The target was a bacterial PAS domain-containing protein.

Target sequence: MDFLTITQHELDNCDPDALDFGVIRMDRSGVVVFYNVAETRISGLSKSQVEGRAFFSEIGICMHNFMVGHKFEQPGDLDELVDYVLTLRMDPTPVTLRLLRQGDEKYQYLLIQPI

Starting nanobody, numbered sequentially rather than by an antibody scheme: EVQLVESGGGVVQPGGSLRLSCAASGFTFSSYDMSWVRQAPGKGPEWVSSISKKGDIILYADSVKGRFTISRDNSKNTLYLQMNSLRPEDTALYYCARDLGGFYGDLFDYSSQGTLVTVSS

The two are predicted to dock like this:
Amino acid sequence: MDFLTITQHELDNCDPDALDFGVIRMDRSGVVVFYNVAETRISGLSKSQVEGRAFFSEIGICMHNFMVGHKFEQPGDLDELVDYVLTLRMDPTPVTLRLLRQGDEKYQYLLIQPI
Amino acid sequence: EVQLVESGGGVVQPGGSLRLSCAASGFTFSSYDMSWVRQAPGKGPEWVSSISKKGDIILYADSVKGRFTISRDNSKNTLYLQMNSLRPEDTALYYCARDLGGFYGDLFDYSSQGTLVTVSS
Repeated sequence: MDFLTITQHELDNCDPDALDFGVIRMDRSGVVVFYNVAETRISGLSKSQVEGRAFFSEIGICMHNFMVGHKFEQPGDLDELVDYVLTLRMDPTPVTLRLLRQGDEKYQYLLIQPI
Repeated sequence: EVQLVESGGGVVQPGGSLRLSCAASGFTFSSYDMSWVRQAPGKGPEWVSSISKKGDIILYADSVKGRFTISRDNSKNTLYLQMNSLRPEDTALYYCARDLGGFYGDLFDYSSQGTLVTVSS
């Protein structure tokens, strides 16, 4: 499935560990429900370190800004690409982020594609 | 005023051990993630390890994994780095930093001056 075109329905019904891009599935409050294997390789964090935690206040605090985290706090649908640089372990990593949330669905997504 | 003061550097033979301490004052230490960073002569800074404010999330650079142990004592406002099996390539200025970015970005707003660790054969 393709990073740019995958739908929330497809994400909700697939195994995110089968995808080759990073997937952070969160509930509507921002608590991480699923952290896929591709993302563990990007970040260096394990599933057990991240799942169950509020992503933007405990893990990706620097991403709690107007470009990323605050967009999830706005009402309504969200499907937005953001060019971003992660400074993981003092190693700048250019990525494309996709911010994805549809209507009243129970999950919202942060997708990560290294460039 | 925020202060971070490190100690414990020195000269040691390869295979030896050192323990670095970083004493924090001027802020609520238990509210902040902390990191160790090192800078070898003629090189840029290199991240070594990070620890979450509660101490329950810990990461290491691959170059030190299994040899170094980061820890913190929030009751003493102190960050530690236990360095075992030291190698000449560990020779660097080591400093601690207050980390505002969490684990997806390094945003160090305050750092210590650094303590020199020299591993010589």

All structures and effects described here were computed, and none was measured by experiment.

## Round 1: Tyr104His

The first edit to the binder, Tyr104His, greatly reduced predicted binding. The tyrosine had hydrogen-bonded to target Tyr35 and Glu39 while nestling among hydrophobic residues, including Phe55, Ile59, Met63, Leu86 and Leu88. With histidine, the model could not place the binder reliably. The smaller, more polar ring probably could neither fill this pocket nor reach the same partners.

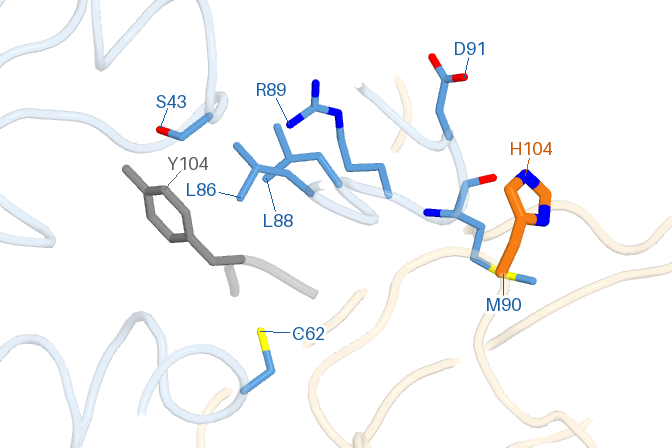
Tyr104His laid onto the earlier design's pose, with the old side chain in gray, the new one in orange and target residues, including Ser43, Leu86 and Leu88, in blue. Here and below, any dashes link polar atoms that lie close in one sampled model; the description keeps to bonds found in a majority of the models.

## Round 2: Leu107Asn

Leu107Asn improved predicted binding and became part of the running best. Neither leucine nor asparagine made a lasting contact with the target, so the contacts did not explain the gain.

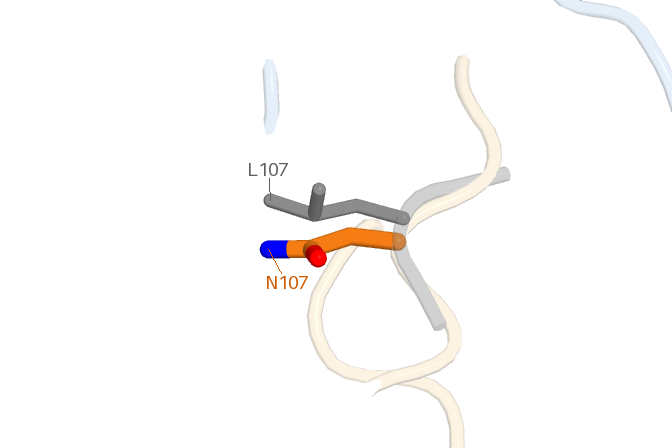
Leu107Asn, with no target residue near enough to be drawn.

## Round 3: Phe103Glu/Tyr104Met

With Phe103Glu/Tyr104Met, the design was far less likely to bind, by the model. Binder Phe103 had rested against target Leu45 and made a backbone hydrogen bond with Ile59, while Tyr104 filled the neighbouring pocket. The variant had no dependable binding position. Losing both rings and adding a charge near a hydrophobic surface were plausible causes, but their effects could not be separated.

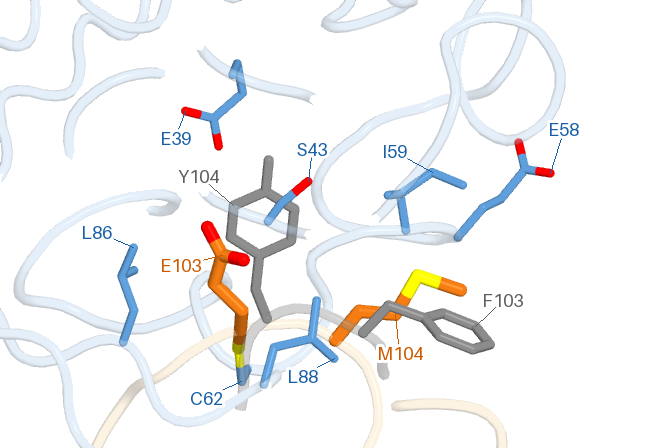
Phe103Glu/Tyr104Met with target residues including Glu39, Ser43, Ile59 and Leu88.

## Round 4: Leu59Trp

Predicted binding fell sharply with Leu59Trp. The binder's leucine had lain against target Leu45 and Arg89. Tryptophan kept those contacts, reached Ser43 and Gly44, and hydrogen-bonded to the Gly44 backbone. Elsewhere, however, backbone hydrogen bonds disappeared between binder Gly101 and target Ile61, and between binder Asp106 and target Thr87. The bulky ring may have made room for itself by shifting the rest of the interface.

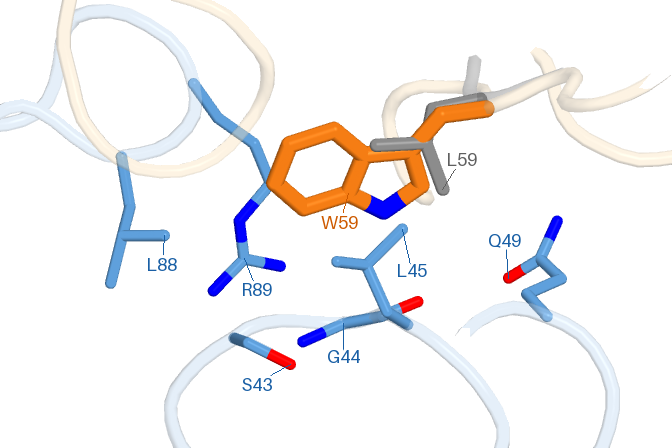
Leu59Trp with target residues including Ser43, Gly44, Leu45 and Arg89.

## Round 5: Ser52Asn

Ser52Asn made the design more likely to bind, by the model, and joined Leu107Asn in the running best. Serine had no consistent target contact, whereas asparagine just grazed target Arg53. Binder Leu59 also gained contact with target Gly44, and binder Tyr104 lost contact with target Leu45. A subtle adjustment of the fit was possible, though these changes gave no clear explanation.

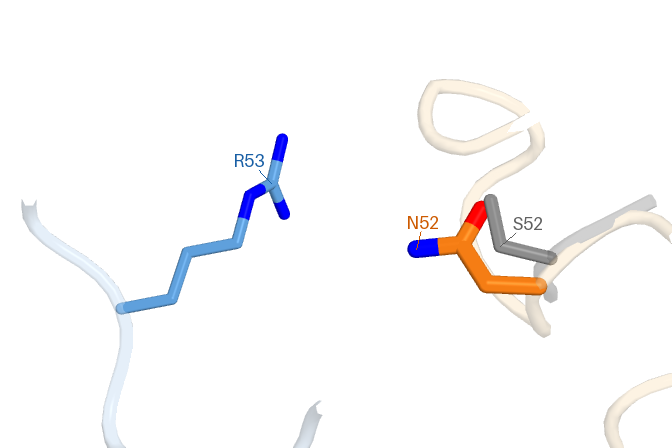
Ser52Asn with target Arg53.

## Round 6: Gly105Ser

Gly105Ser left predicted binding essentially unchanged and was not kept. Glycine had only brushed target Cys62 and Thr87, while serine settled against Cys62. There seemed to be room for a small side chain here, but little reward for adding one.

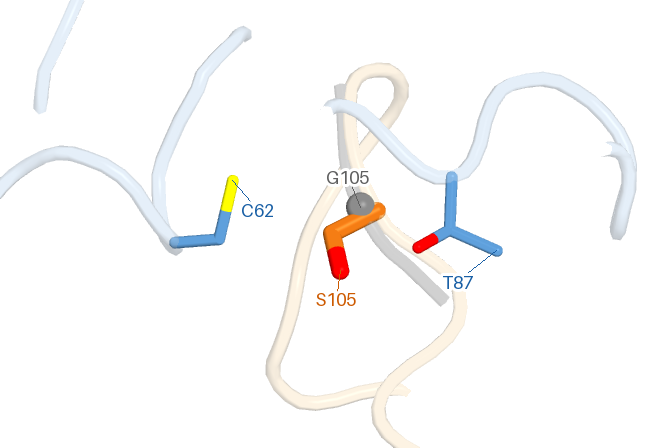
Gly105Ser with target Cys62 and Thr87.

## Round 7: Asp106Lys

Predicted binding was also about the same after Asp106Lys, so the running best stood. Aspartate had touched target Thr87 and Met90 and formed hydrogen bonds with the backbone of each. Lysine retained only the packing against Met90. Tolerance of a full charge reversal suggested that the target did not need a negative charge at this position.

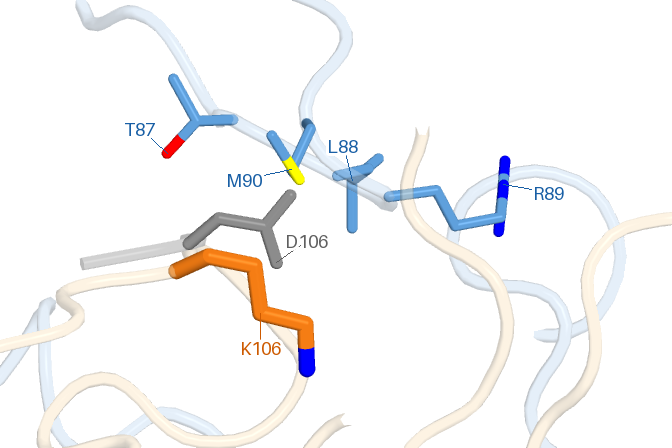
Asp106Lys with target Thr87, Leu88, Arg89 and Met90.

## Round 8: Leu59Tyr

Leu59Tyr strongly reduced predicted binding. Tyrosine preserved leucine's contacts with target Gly44, Leu45 and Arg89, and added hydrogen bonds to Arg89 and the Ser43 backbone. The contacts alone did not account for the drop. Together with the tryptophan result, it suggested that this site between target loops suited a compact aliphatic side chain better than a large aromatic one, even when the ring brought extra hydrogen bonds.

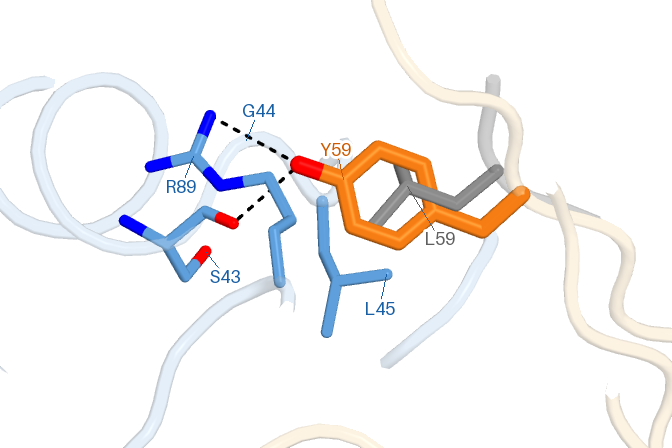
Leu59Tyr with target Ser43, Gly44, Leu45 and Arg89.

## Round 9: Ile57His/Tyr104Phe

The model found Ile57His/Tyr104Phe much less likely to bind than the running best. Binder Ile57 had leaned on target Gln49 and Arg53, and the Tyr104 hydroxyl had bonded to target Tyr35 and Glu39. The pair made the first position more polar and removed the hydroxyl from the second. No trustworthy arrangement of the complex emerged, and this round could not apportion the blame.

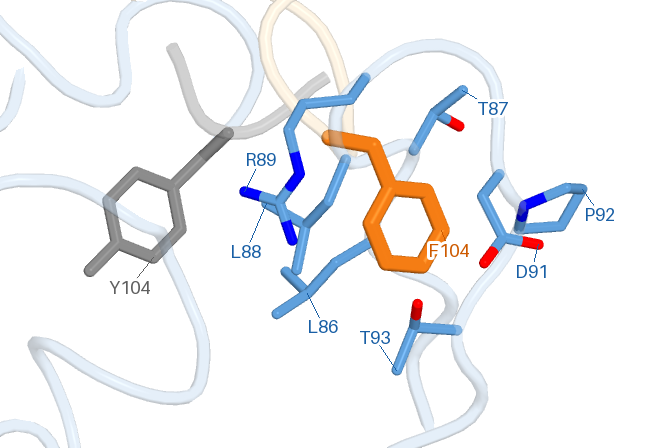
Tyr104Phe laid onto the earlier design's pose, with target residues including Leu86, Thr87, Leu88 and Arg89.

## Round 10: Tyr104Leu/Gly105His

Tyr104Leu/Gly105His caused a large reduction in predicted binding. Leucine still touched target Phe55, Ile59 and Met63, but lost tyrosine's hydrogen bonds and its reach to Leu86 and Leu88. Histidine, replacing a glycine that hardly met the target, pressed against Cys62, Tyr84 and Thr87 and bonded to the Val85 backbone. Binder Leu59 and Asp106 lost packing against target Gly44 and Met90, respectively. An underfilled pocket was a likely cause, although the histidine may also have disturbed the loop.

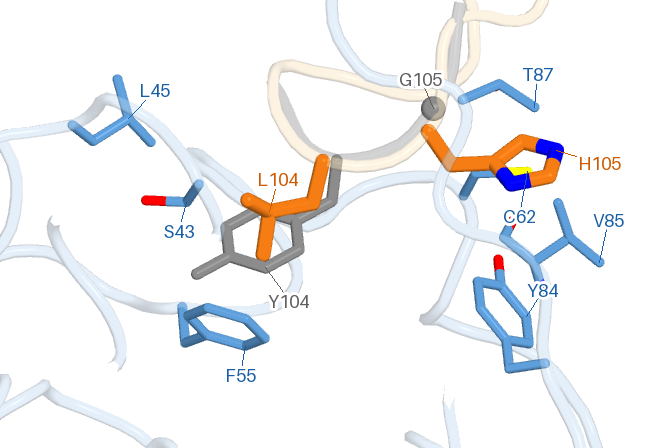
Tyr104Leu/Gly105His with target residues including Phe55, Cys62, Tyr84, Val85 and Thr87.

## Round 11: Gly101Met

With Gly101Met, predicted binding was reduced. Glycine had formed backbone hydrogen bonds with target Ile61 and Cys62. Methionine kept the Cys62 bond and added packing there, but the Ile61 bond was lost, as was the bond from binder Asp106 to the target Met90 backbone. Having no side chain may have let glycine bring the binder's backbone close to this helical stretch.

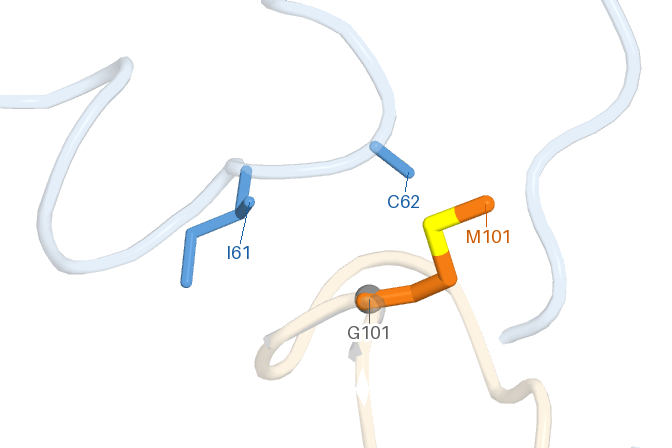
Gly101Met with target Ile61 and Cys62.

## Round 12: Lys53Arg/Asp106Asn

Lys53Arg/Asp106Asn improved predicted binding, and both edits entered the running best. At binder position 53, lysine had made no stable contact, and arginine only skimmed target Ile61. Asparagine at 106 preserved the hydrogen bonds with the target's Thr87 and Met90 backbones and stayed against Met90, though it no longer packed against Thr87. Binder Pro45 also lost contact with Met90. These contacts did not explain the improvement, and neither edit could be credited alone.

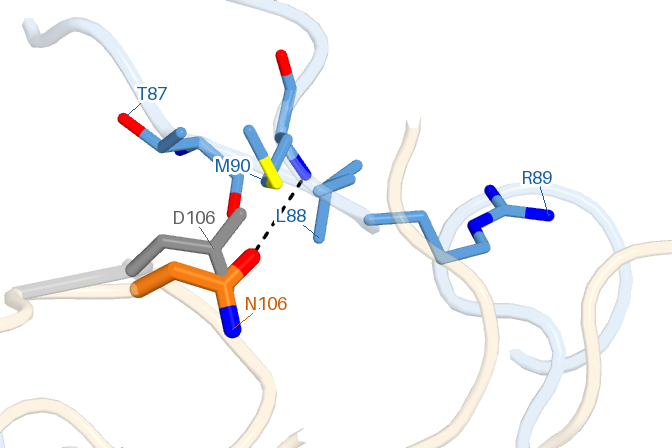
Asp106Asn with target Thr87, Leu88, Arg89 and Met90.

## Round 13: Tyr104Phe

On its own, Tyr104Phe made the design less likely to bind, by the model. Phenylalanine occupied the same pocket and kept the backbone bond with target Thr87, but could not hydrogen-bond to Tyr35 or Glu39. Because the edit removed only the hydroxyl, this was the clearest evidence that those polar contacts added something beyond the ring's packing.

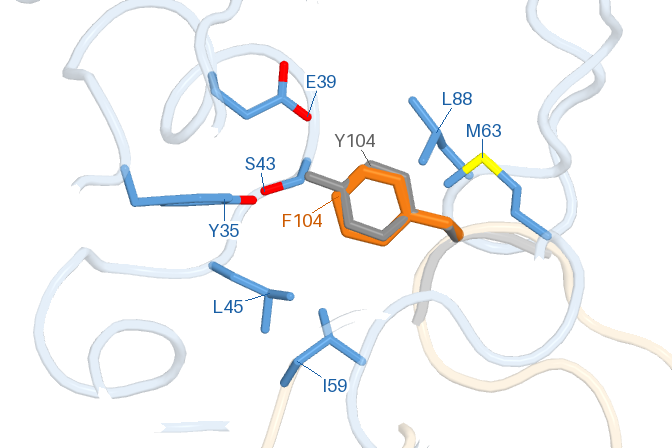
Tyr104Phe with target residues including Tyr35, Glu39, Ile59, Met63 and Leu88.

## Round 14: Asp56Thr/Phe108Asn

Asp56Thr/Phe108Asn reduced predicted binding. The salt bridge from binder Asp56 to target Arg53 became a hydrogen bond from a neutral threonine. Meanwhile, binder Phe108 had sat against target Met90, which asparagine scarcely reached. Either the lost charge pairing or the lost hydrophobic contact could have been responsible, and the bond from binder Asn106 to the Met90 backbone disappeared too.

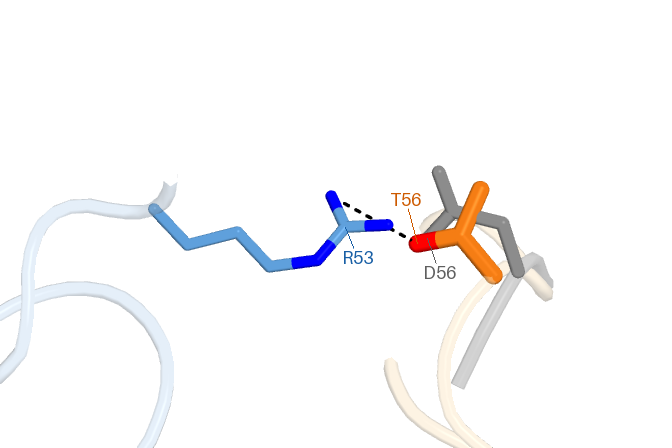
Asp56Thr with target Arg53.

## Round 15: Phe103Leu

Predicted binding dropped steeply with Phe103Leu. Like phenylalanine, leucine touched target Leu45 and made the backbone bond with Ile59, so the differences lay elsewhere. Binder Tyr104 gained packing against target Tyr35 and Leu45 but lost its backbone bond with Thr87. Binder Gly101 lost its bond with target Ile61, and binder Leu59 parted from target Arg89. The phenylalanine ring may therefore have helped hold its neighbours in position.

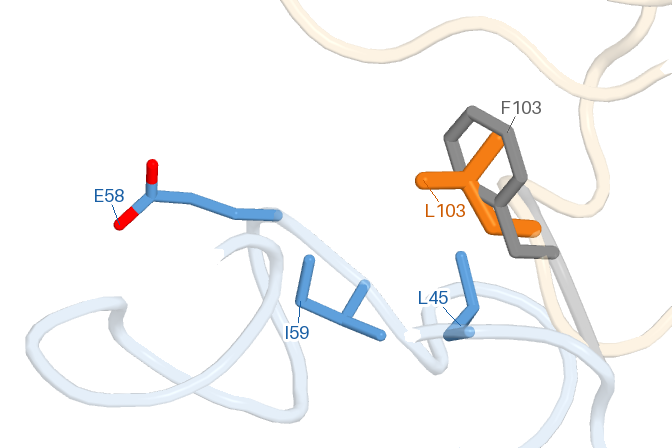
Phe103Leu with target Leu45, Glu58 and Ile59.

## Round 16: Asn52Gln/Asp56Thr

Asn52Gln/Asp56Thr left the design far less likely to bind, by the model. Glutamine lost asparagine's light contact with target Arg53, and threonine again replaced the salt bridge with a hydrogen bond. Binder Pro45 regained target Met90, but binder Leu59 lost target Arg89, and binder Asn106 lost its backbone bond with target Thr87. Both variants carrying Asp56Thr had now fared poorly, which hinted that the salt bridge mattered, although that edit was never tested alone.

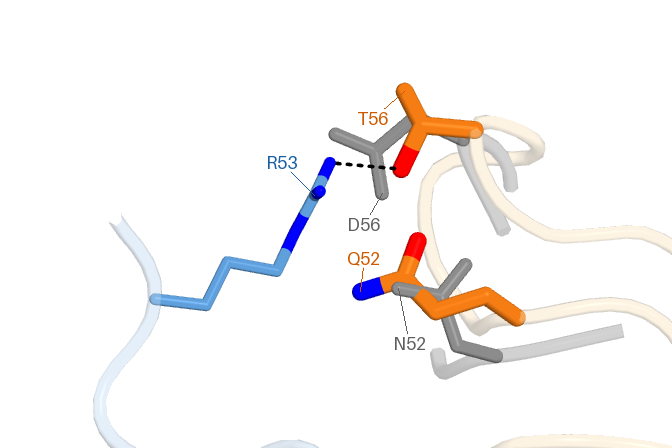
Asn52Gln/Asp56Thr with target Arg53.

## The final design

The overall best was the design from round 12, carrying Ser52Asn/Lys53Arg/Asp106Asn/Leu107Asn. Its predicted binding was greatly improved over the start, and its interface was modelled with confidence.

Final sequence: EVQLVESGGGVVQPGGSLRLSCAASGFTFSSYDMSWVRQAPGKGPEWVSSINRKGDIILYADSVKGRFTISRDNSKNTLYLQMNSLRPEDTALYYCARDLGGFYGNNFDYSSQGTLVTVSS

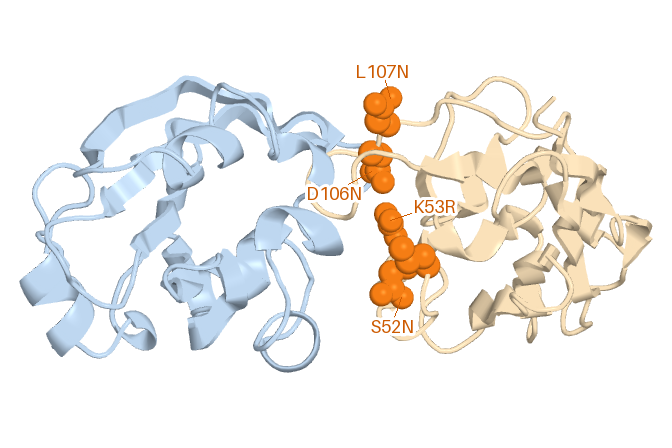
The whole final complex, with the target in pale blue, the binder in pale orange and the side chains that differ from the start as orange spheres.

## What this target wants from a binder

Above all, the predictions favored tyrosine at binder position 104, with a ring to fill the hydrophobic pocket and a hydroxyl to meet target Tyr35 and Glu39. In the same loop, they favored phenylalanine at 103 and glycine at 101, both of which bonded to the target's backbone. Outside it, they preferred leucine at 59 and, less certainly, aspartate at 56 opposite target Arg53. Binder Val37, Trp47 and Phe108 supplied a hydrophobic surface for target Met90, and binder Ile57 and Ile58 met target Gln49, though none of these was tested alone.

The predicted gains came from edits that left this core in place: asparagine at 52 and 107, and arginine at 53 together with asparagine at 106. The changes to avoid were smaller side chains at 103 or 104, large aromatics at 59 and added bulk at 101. Extra contacts at an edited position were a poor guide, especially when backbone hydrogen bonds were lost elsewhere.